Student: The target is a four helix bundle protein from Flavobacteriia, and the binder is a nanobody.

Target: MNVYRSTEAIRDLLDIAEIYSDRCYYRGFPREGDEFLSIARRIYNRFEEVSKGNRQNETRAWSALHHTLSRCERRADHLRKLQIIDKEELLFIRECMEEVHKYIRRYFAKRDAPDWRRGA

Starting binder: QVQLQESGGGLVQAGGSLRLSCAASGGTSSIKTMGWFRQAPGKEREFVAASPRYVNYTYYADSVRGRFTISRDNAKNTVYLEMNSLKPEDTAVYYCAASRRLKGLIRRPSDVDFWGQGTQVTVSS

Structure prediction before any mutation:
């Protein structure tokens, strides 16, 4: 399981969230900027939590990350509707989130896969 | 490894114009920001301009704002610096710079992950 691509995507998402939040403030949308930056920071924190591998809270941690990604997508769509970001910028946000979604899907597929000795 | 190749430097009279190019090769998908620094004789290398890859905005040092324009061709992995209204104090070696991060943008030499070899720009009185 390759975590490098999802880590890079989350770092990129956090970097652009700082930039887009500043743009939101300049254009008179400080609440929207704060919200987007807060969601990006939460994605980073939740990803770090799941990466540390606490088995007892594993399902809850992954579910929380997935929910936060969904909120991030809706907030990014909102920034596009306000024309704070353009279509290319929205596409990049979606690509970052897709890398994290791929990682989540692969993690659950591996965890839920039949034991080779039982079902192979 | 990322390699940066500058071109377009030379000698020009004050008030003139030059266009620098920097083509990136080798692992270019890791590059998030490209830009330019310059170093005049006896001075430290200083920031000139930066263009983050996925952000529709560009950054300039105050000393060049309004005279220089940075642009990029993503298909060619190339960044350009159009320099207009050149002054003798713009005389320097101009270095292409690249970073793997969008955060912080390229503003200090320590923010740079990859350097070009430099191209000389000389502005005569």
């Amino acid at each position: 399981m390759n975590v490098y691509r999802s880590t890079e995507a989350i770092r990129d998402l956090l970097d652009i969230a700082e930039i887009y939040s500043d743009r939101c403030y300049y254009r008179g949308f400080p609440r929207e900027g704060d919200e987007f930056l807060s969601i990006a920071r939460r994605i980073y924190n939740r990803f770090e939590e799941v990466s540390k591998g606490n088995r007892q809270n594993e399902t809850r941690a992954w579910s929380a990350l997935h929910h936060t990604l969904s909120r991030c997508e809706r907030r990014a769509d909102h920034l596009r509707k306000l024309q704070i970001i353009d279509k290319e910028e929205l596409l990049f946000i979606r690509e970052c989130m897709e890398e994290v979604h791929k990682y989540i899907r692969r993690y659950f597929a591996k965890r839920d896969a039949p034991d080779w000795r039982r079902g192979a | 490894q990322v390699q940066l190749q500058e071109s377009g430097g030379g000698l020009v009279q004050a008030g003139g114009s030059l266009r620098l190019s920097c083509a990136a090769s080798g692992g270019t998908s890791s590059i998030k920001t490209m830009g330019w620094f310059r170093q005049a004789p006896g001075k430290e290398r200083e920031f000139v301009a930066a263009s983050p890859r996925y952000v529709n905005y560009t950054y300039y040092a105050d000393s060049v704002r309004g005279r220089f324009t940075i642009s990029r061709d993503n298909a060619k992995n190339t960044v350009y610096l159009e320099m207009n209204s050149l002054k003798p104090e713009d005389t320097a070696v101009y270095y292409c710079a690249a970073s793997r991060r969008l955060k912080g943008l390229i503003r200090r030499p320590s923010d740079v992950d990859f350097w070009g070899q430099g191209t000389q720009v000389t502005v005569s009185s």

What is the site like?

Tutor: It is mostly helical, mixing charged residues such as D12, D15 and R23 with nonpolar ones such as I16, I19 and F92. Every structure and outcome here is computed, not measured. Numbering runs sequentially along each chain, with no antibody scheme. The starting binder, which has no reliable pose, is our first template, meaning the best design so far.

Student: Binder Y54 in CDR2 and L102 in CDR3 have no defined contacts, then. Tell me if Y54L/L102T compromises binding.

Tutor: Yes, predicted binding is compromised. This mutant also lacks a reliable pose, and neither change can be blamed alone.

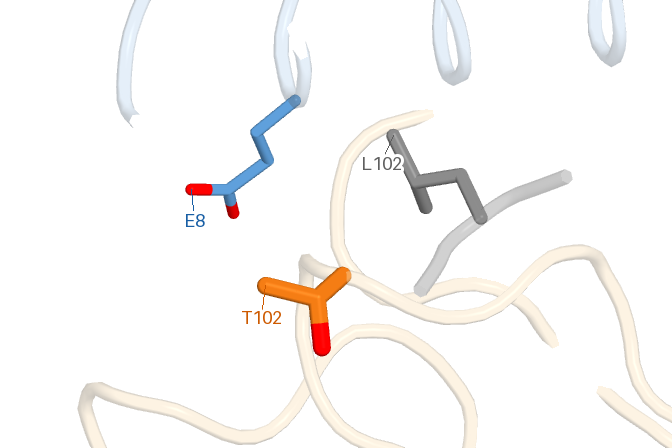
L102T near target E8, with the old binder laid onto the new pose, the old side chain gray, the new one orange and target residues blue. The close-ups each come from a single predicted structure, whose polar contacts are dashed; the text goes by what most predictions agree on, which may be fewer bonds.

Student: How does binding shift, if at all, with R53K, at a CDR2 position with no assigned partner?

Tutor: It hardly shifts in the prediction, so the template stays. The pose remains uncertain, leaving no contacts to interpret.

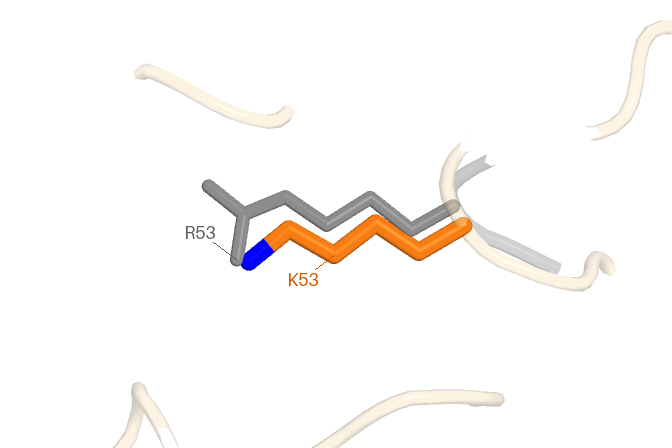
R53K, with no target residue close enough to draw.

Student: After Y54H, replacing that unplaced tyrosine, does the binder attach better?

Tutor: Yes, it is predicted to attach better, and this becomes the template. A credible pose appears, with H54 against target F92 and a backbone hydrogen bond to target Y20. A compact aromatic ring may fit here better than tyrosine does.

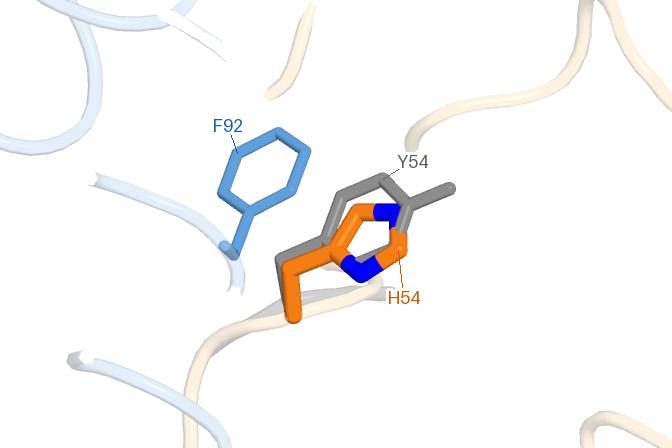
Y54H beside target F92.

Student: Binder N56 in CDR2 hydrogen-bonds to target D86 and has a backbone hydrogen bond with E89. Does N56Y strengthen binding?

Tutor: No, modelled binding gets far weaker, and the binder can no longer be placed reliably. Tyrosine probably cannot reproduce asparagine's polar fit beside these acidic residues.

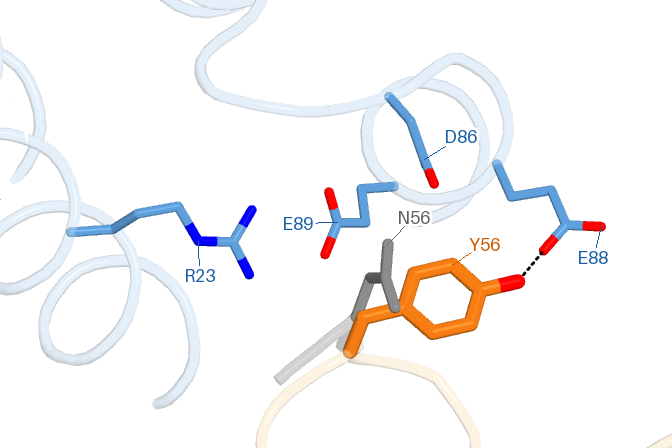
N56Y with target R23, D86, E88 and E89.

Student: Binder Y59 in CDR2 only grazes target I19. Does Y59F leave binding intact?

Tutor: No, it severely impairs predicted binding, and the pose becomes uncertain. Only a hydroxyl is removed, and that faint contact doesn't explain so large a loss.

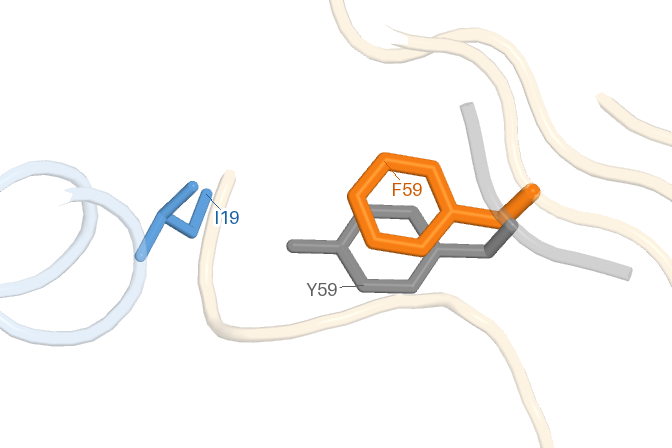
Y59F beside target I19.

Student: Binder L102 rests against target D12 and D15, with a backbone hydrogen bond to D15. Tell me if L102A compromises binding.

Tutor: Yes, computed binding is badly compromised, with no dependable pose left. Alanine is probably too small to fill the space against the helix and steady the loop.

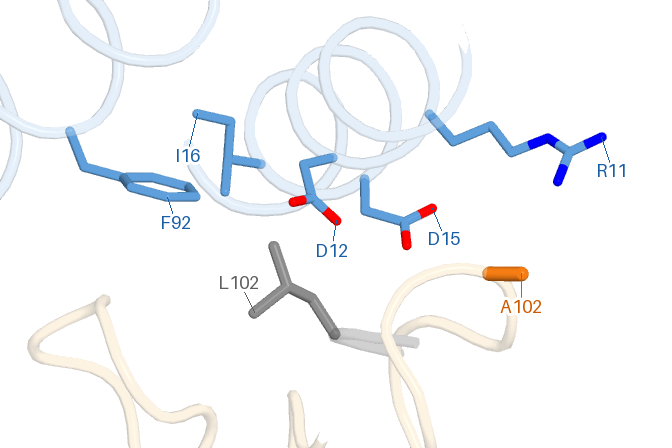
L102A laid onto the earlier design's pose, with target R11, D12, D15, I16 and F92.

Student: Binder Y57 in CDR2 just brushes target R23. How does binding shift with Y57E?

Tutor: Predicted binding shifts sharply upward, making this the template. E57 forms a salt bridge with R23 and lies against target I19. Binder V55 gains contact with target I16 and Y20, while H54 loses its backbone bond to Y20. A smaller polar side chain seems to engage the arginine better than a bulky ring.

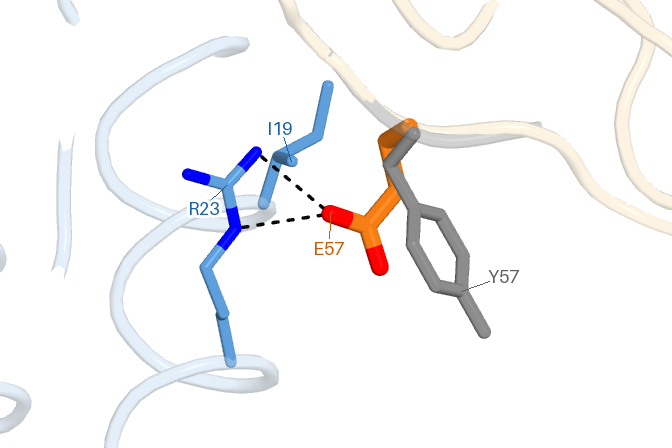
Y57E with target I19 and R23.

Student: In CDR3, L102 still meets target D12 and D15, while L105 has no consistent partner. After L102I/L105V, does the binder attach better?

Tutor: Yes, it is expected to attach better, and both changes enter the template. I102 keeps the backbone bond to D15 and nestles against target D12, I16 and F92, while V105 finds no lasting contact. Binder K32 loses its packing against D12, and binder K103 its salt bridge to target E18. Isoleucine's branching may suit the nonpolar patch, though neither change is tested alone.

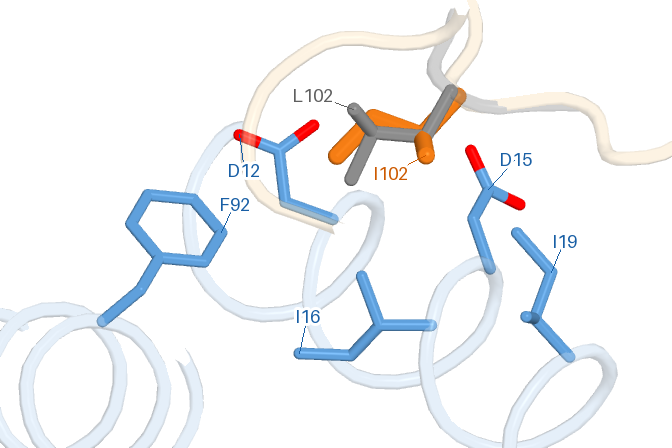
L102I among target D12, D15, I16, I19 and F92.

Student: Binder R101 in CDR3 lies against target R11 and D15, salt-bridging D15 but sitting near R11's like charge. Does R101S strengthen binding?

Tutor: No, predicted binding gets weaker. S101 offers D15 only a hydrogen bond, although binder K103 regains target E18 and meets I19. Arginine's bridge and packing apparently outweigh the repulsion.

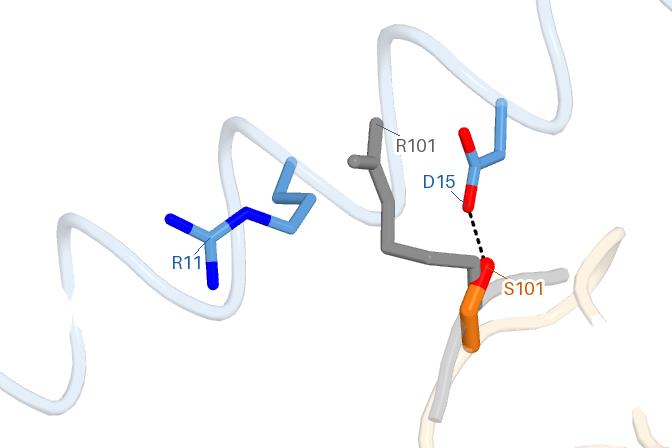
R101S with target R11 and D15.

Student: Binder E57 now leans on target R23 and salt-bridges it. Does E57S leave binding intact?

Tutor: Yes, modelled binding is essentially untouched, and the template keeps E57. Serine hydrogen-bonds to R23, which suggests that a polar partner suffices without a negative charge.

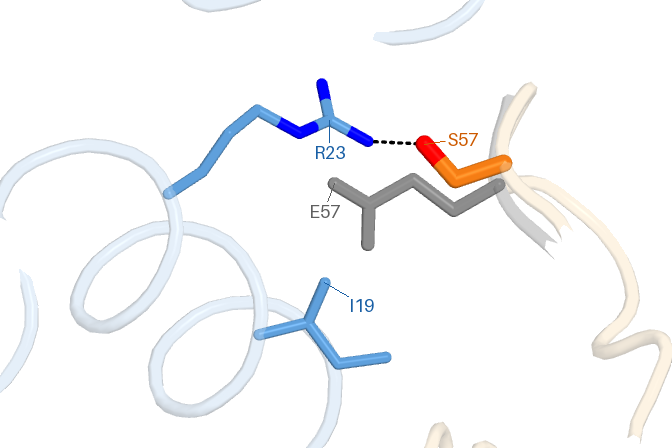
E57S with target I19 and R23.

Student: Binder K32 in CDR1 salt-bridges target E8 and D12, and binder Y59 skims target I19. Tell me if K32L/Y59R compromises binding.

Tutor: Yes, predicted binding suffers greatly. L32 makes only glancing contact with target R11 and D12, as R59 does with I19. The lost salt bridges are a plausible cause, but position 59 is sensitive too, so the blame can't be divided.

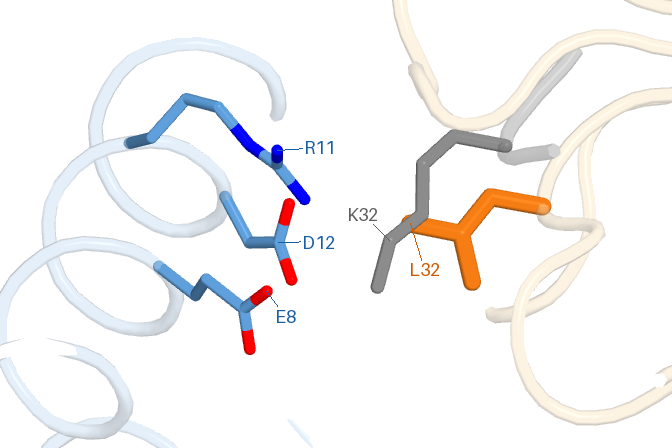
K32L with target E8, R11 and D12.

Student: Binder S99 in CDR3 has no persistent contact with the target. How does binding shift with S99D?

Tutor: Computed binding doesn't shift appreciably, so S99 stays. Aspartate finds no stable partner either, which may be why it matters little.

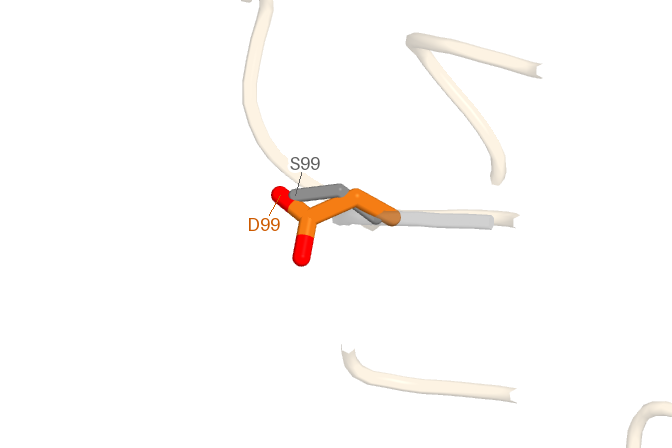
S99D, with no target residue close enough to draw.

Student: E57Y puts tyrosine back where glutamate pairs with target R23. Does the binder attach better afterward?

Tutor: No, it is predicted to attach far less well. The salt bridge disappears and Y57 scarcely meets R23. Since serine is tolerated, the likely trouble is a large ring that makes no polar bond to the arginine.

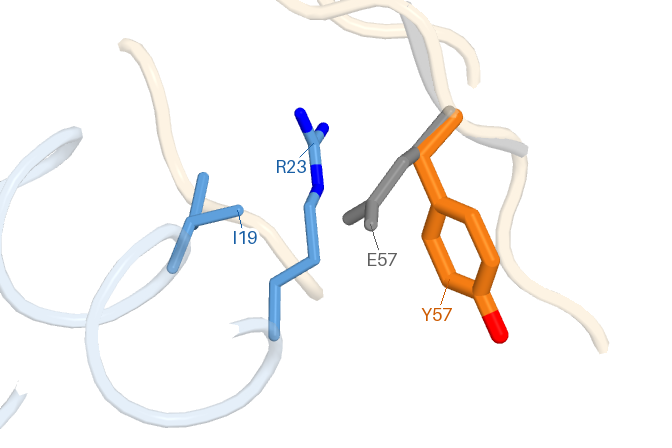
E57Y with target I19 and R23.

Student: Does R101P, replacing the arginine that lies along target R11 and bridges to D15, strengthen binding?

Tutor: No, expected binding gets weaker. Proline hardly reaches D15 and may also constrain the loop. Binder H54 recovers its backbone bond to target Y20, but as with serine, losing arginine's reach and charge seems to cost more.

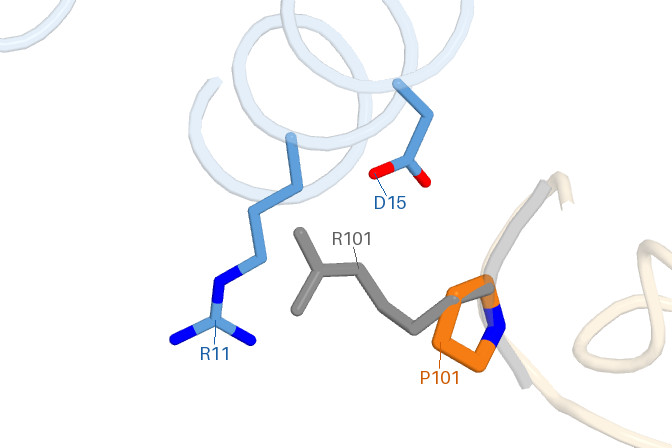
R101P with target R11 and D15.

Student: Binder N56 bonds with target D86 and E89, and binder E57 with target R23. Does N56R/E57D leave binding intact?

Tutor: Yes, predicted binding is about the same, so the template stands. R56 presses against D86 and salt-bridges it, keeping the backbone bond to E89. D57 still bridges to R23 but sits near E89's like charge. A gain and a cost may cancel, or both changes may be neutral.

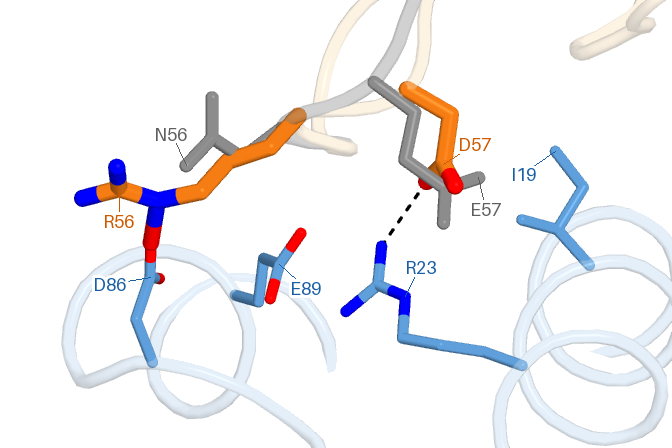
N56R/E57D with target I19, R23, D86 and E89.

Student: Which design is best overall?

Tutor: The one carrying Y54H/Y57E/L102I/L105V. It is predicted to bind far better than the start, with a confidently modelled interface.

Final binder: QVQLQESGGGLVQAGGSLRLSCAASGGTSSIKTMGWFRQAPGKEREFVAASPRHVNETYYADSVRGRFTISRDNAKNTVYLEMNSLKPEDTAVYYCAASRRIKGVIRRPSDVDFWGQGTQVTVSS

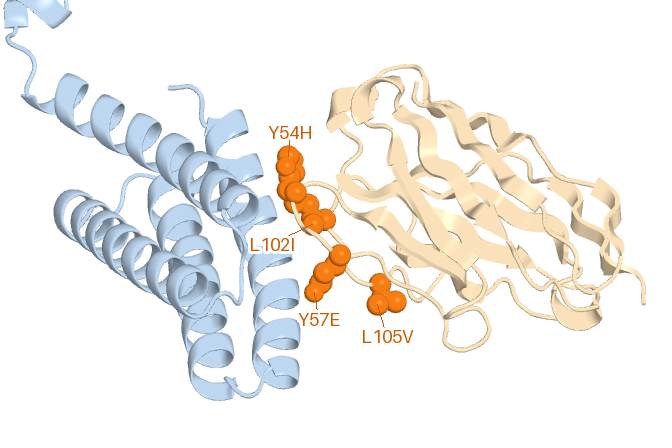
The whole final complex, with the target pale blue, the binder pale orange and side chains that differ from the start as orange spheres.

Student: What does this target want from a binder?

Tutor: The predictions favor a nonpolar center ringed by polar partners. In the center, binder H54 meets target F92, V55 covers target I16, I19 and Y20, and I102 reaches target I16 and F92. Position 102 appears to need a sizeable aliphatic side chain.

Around them, the favored design sets positive side chains against the target's acids, with binder K32 facing E8 and D12 and binder R101 facing D15. Binder position 56 suits a partner for target D86, either asparagine or, at least alongside D57, arginine. Position 57 suits a modest polar group that bonds to target R23, with serine doing about as well as glutamate.

The predictions argue against tyrosine at 56 or 57, alanine at 102, and serine or proline at 101. They also favor keeping Y59, although its contacts don't reveal why.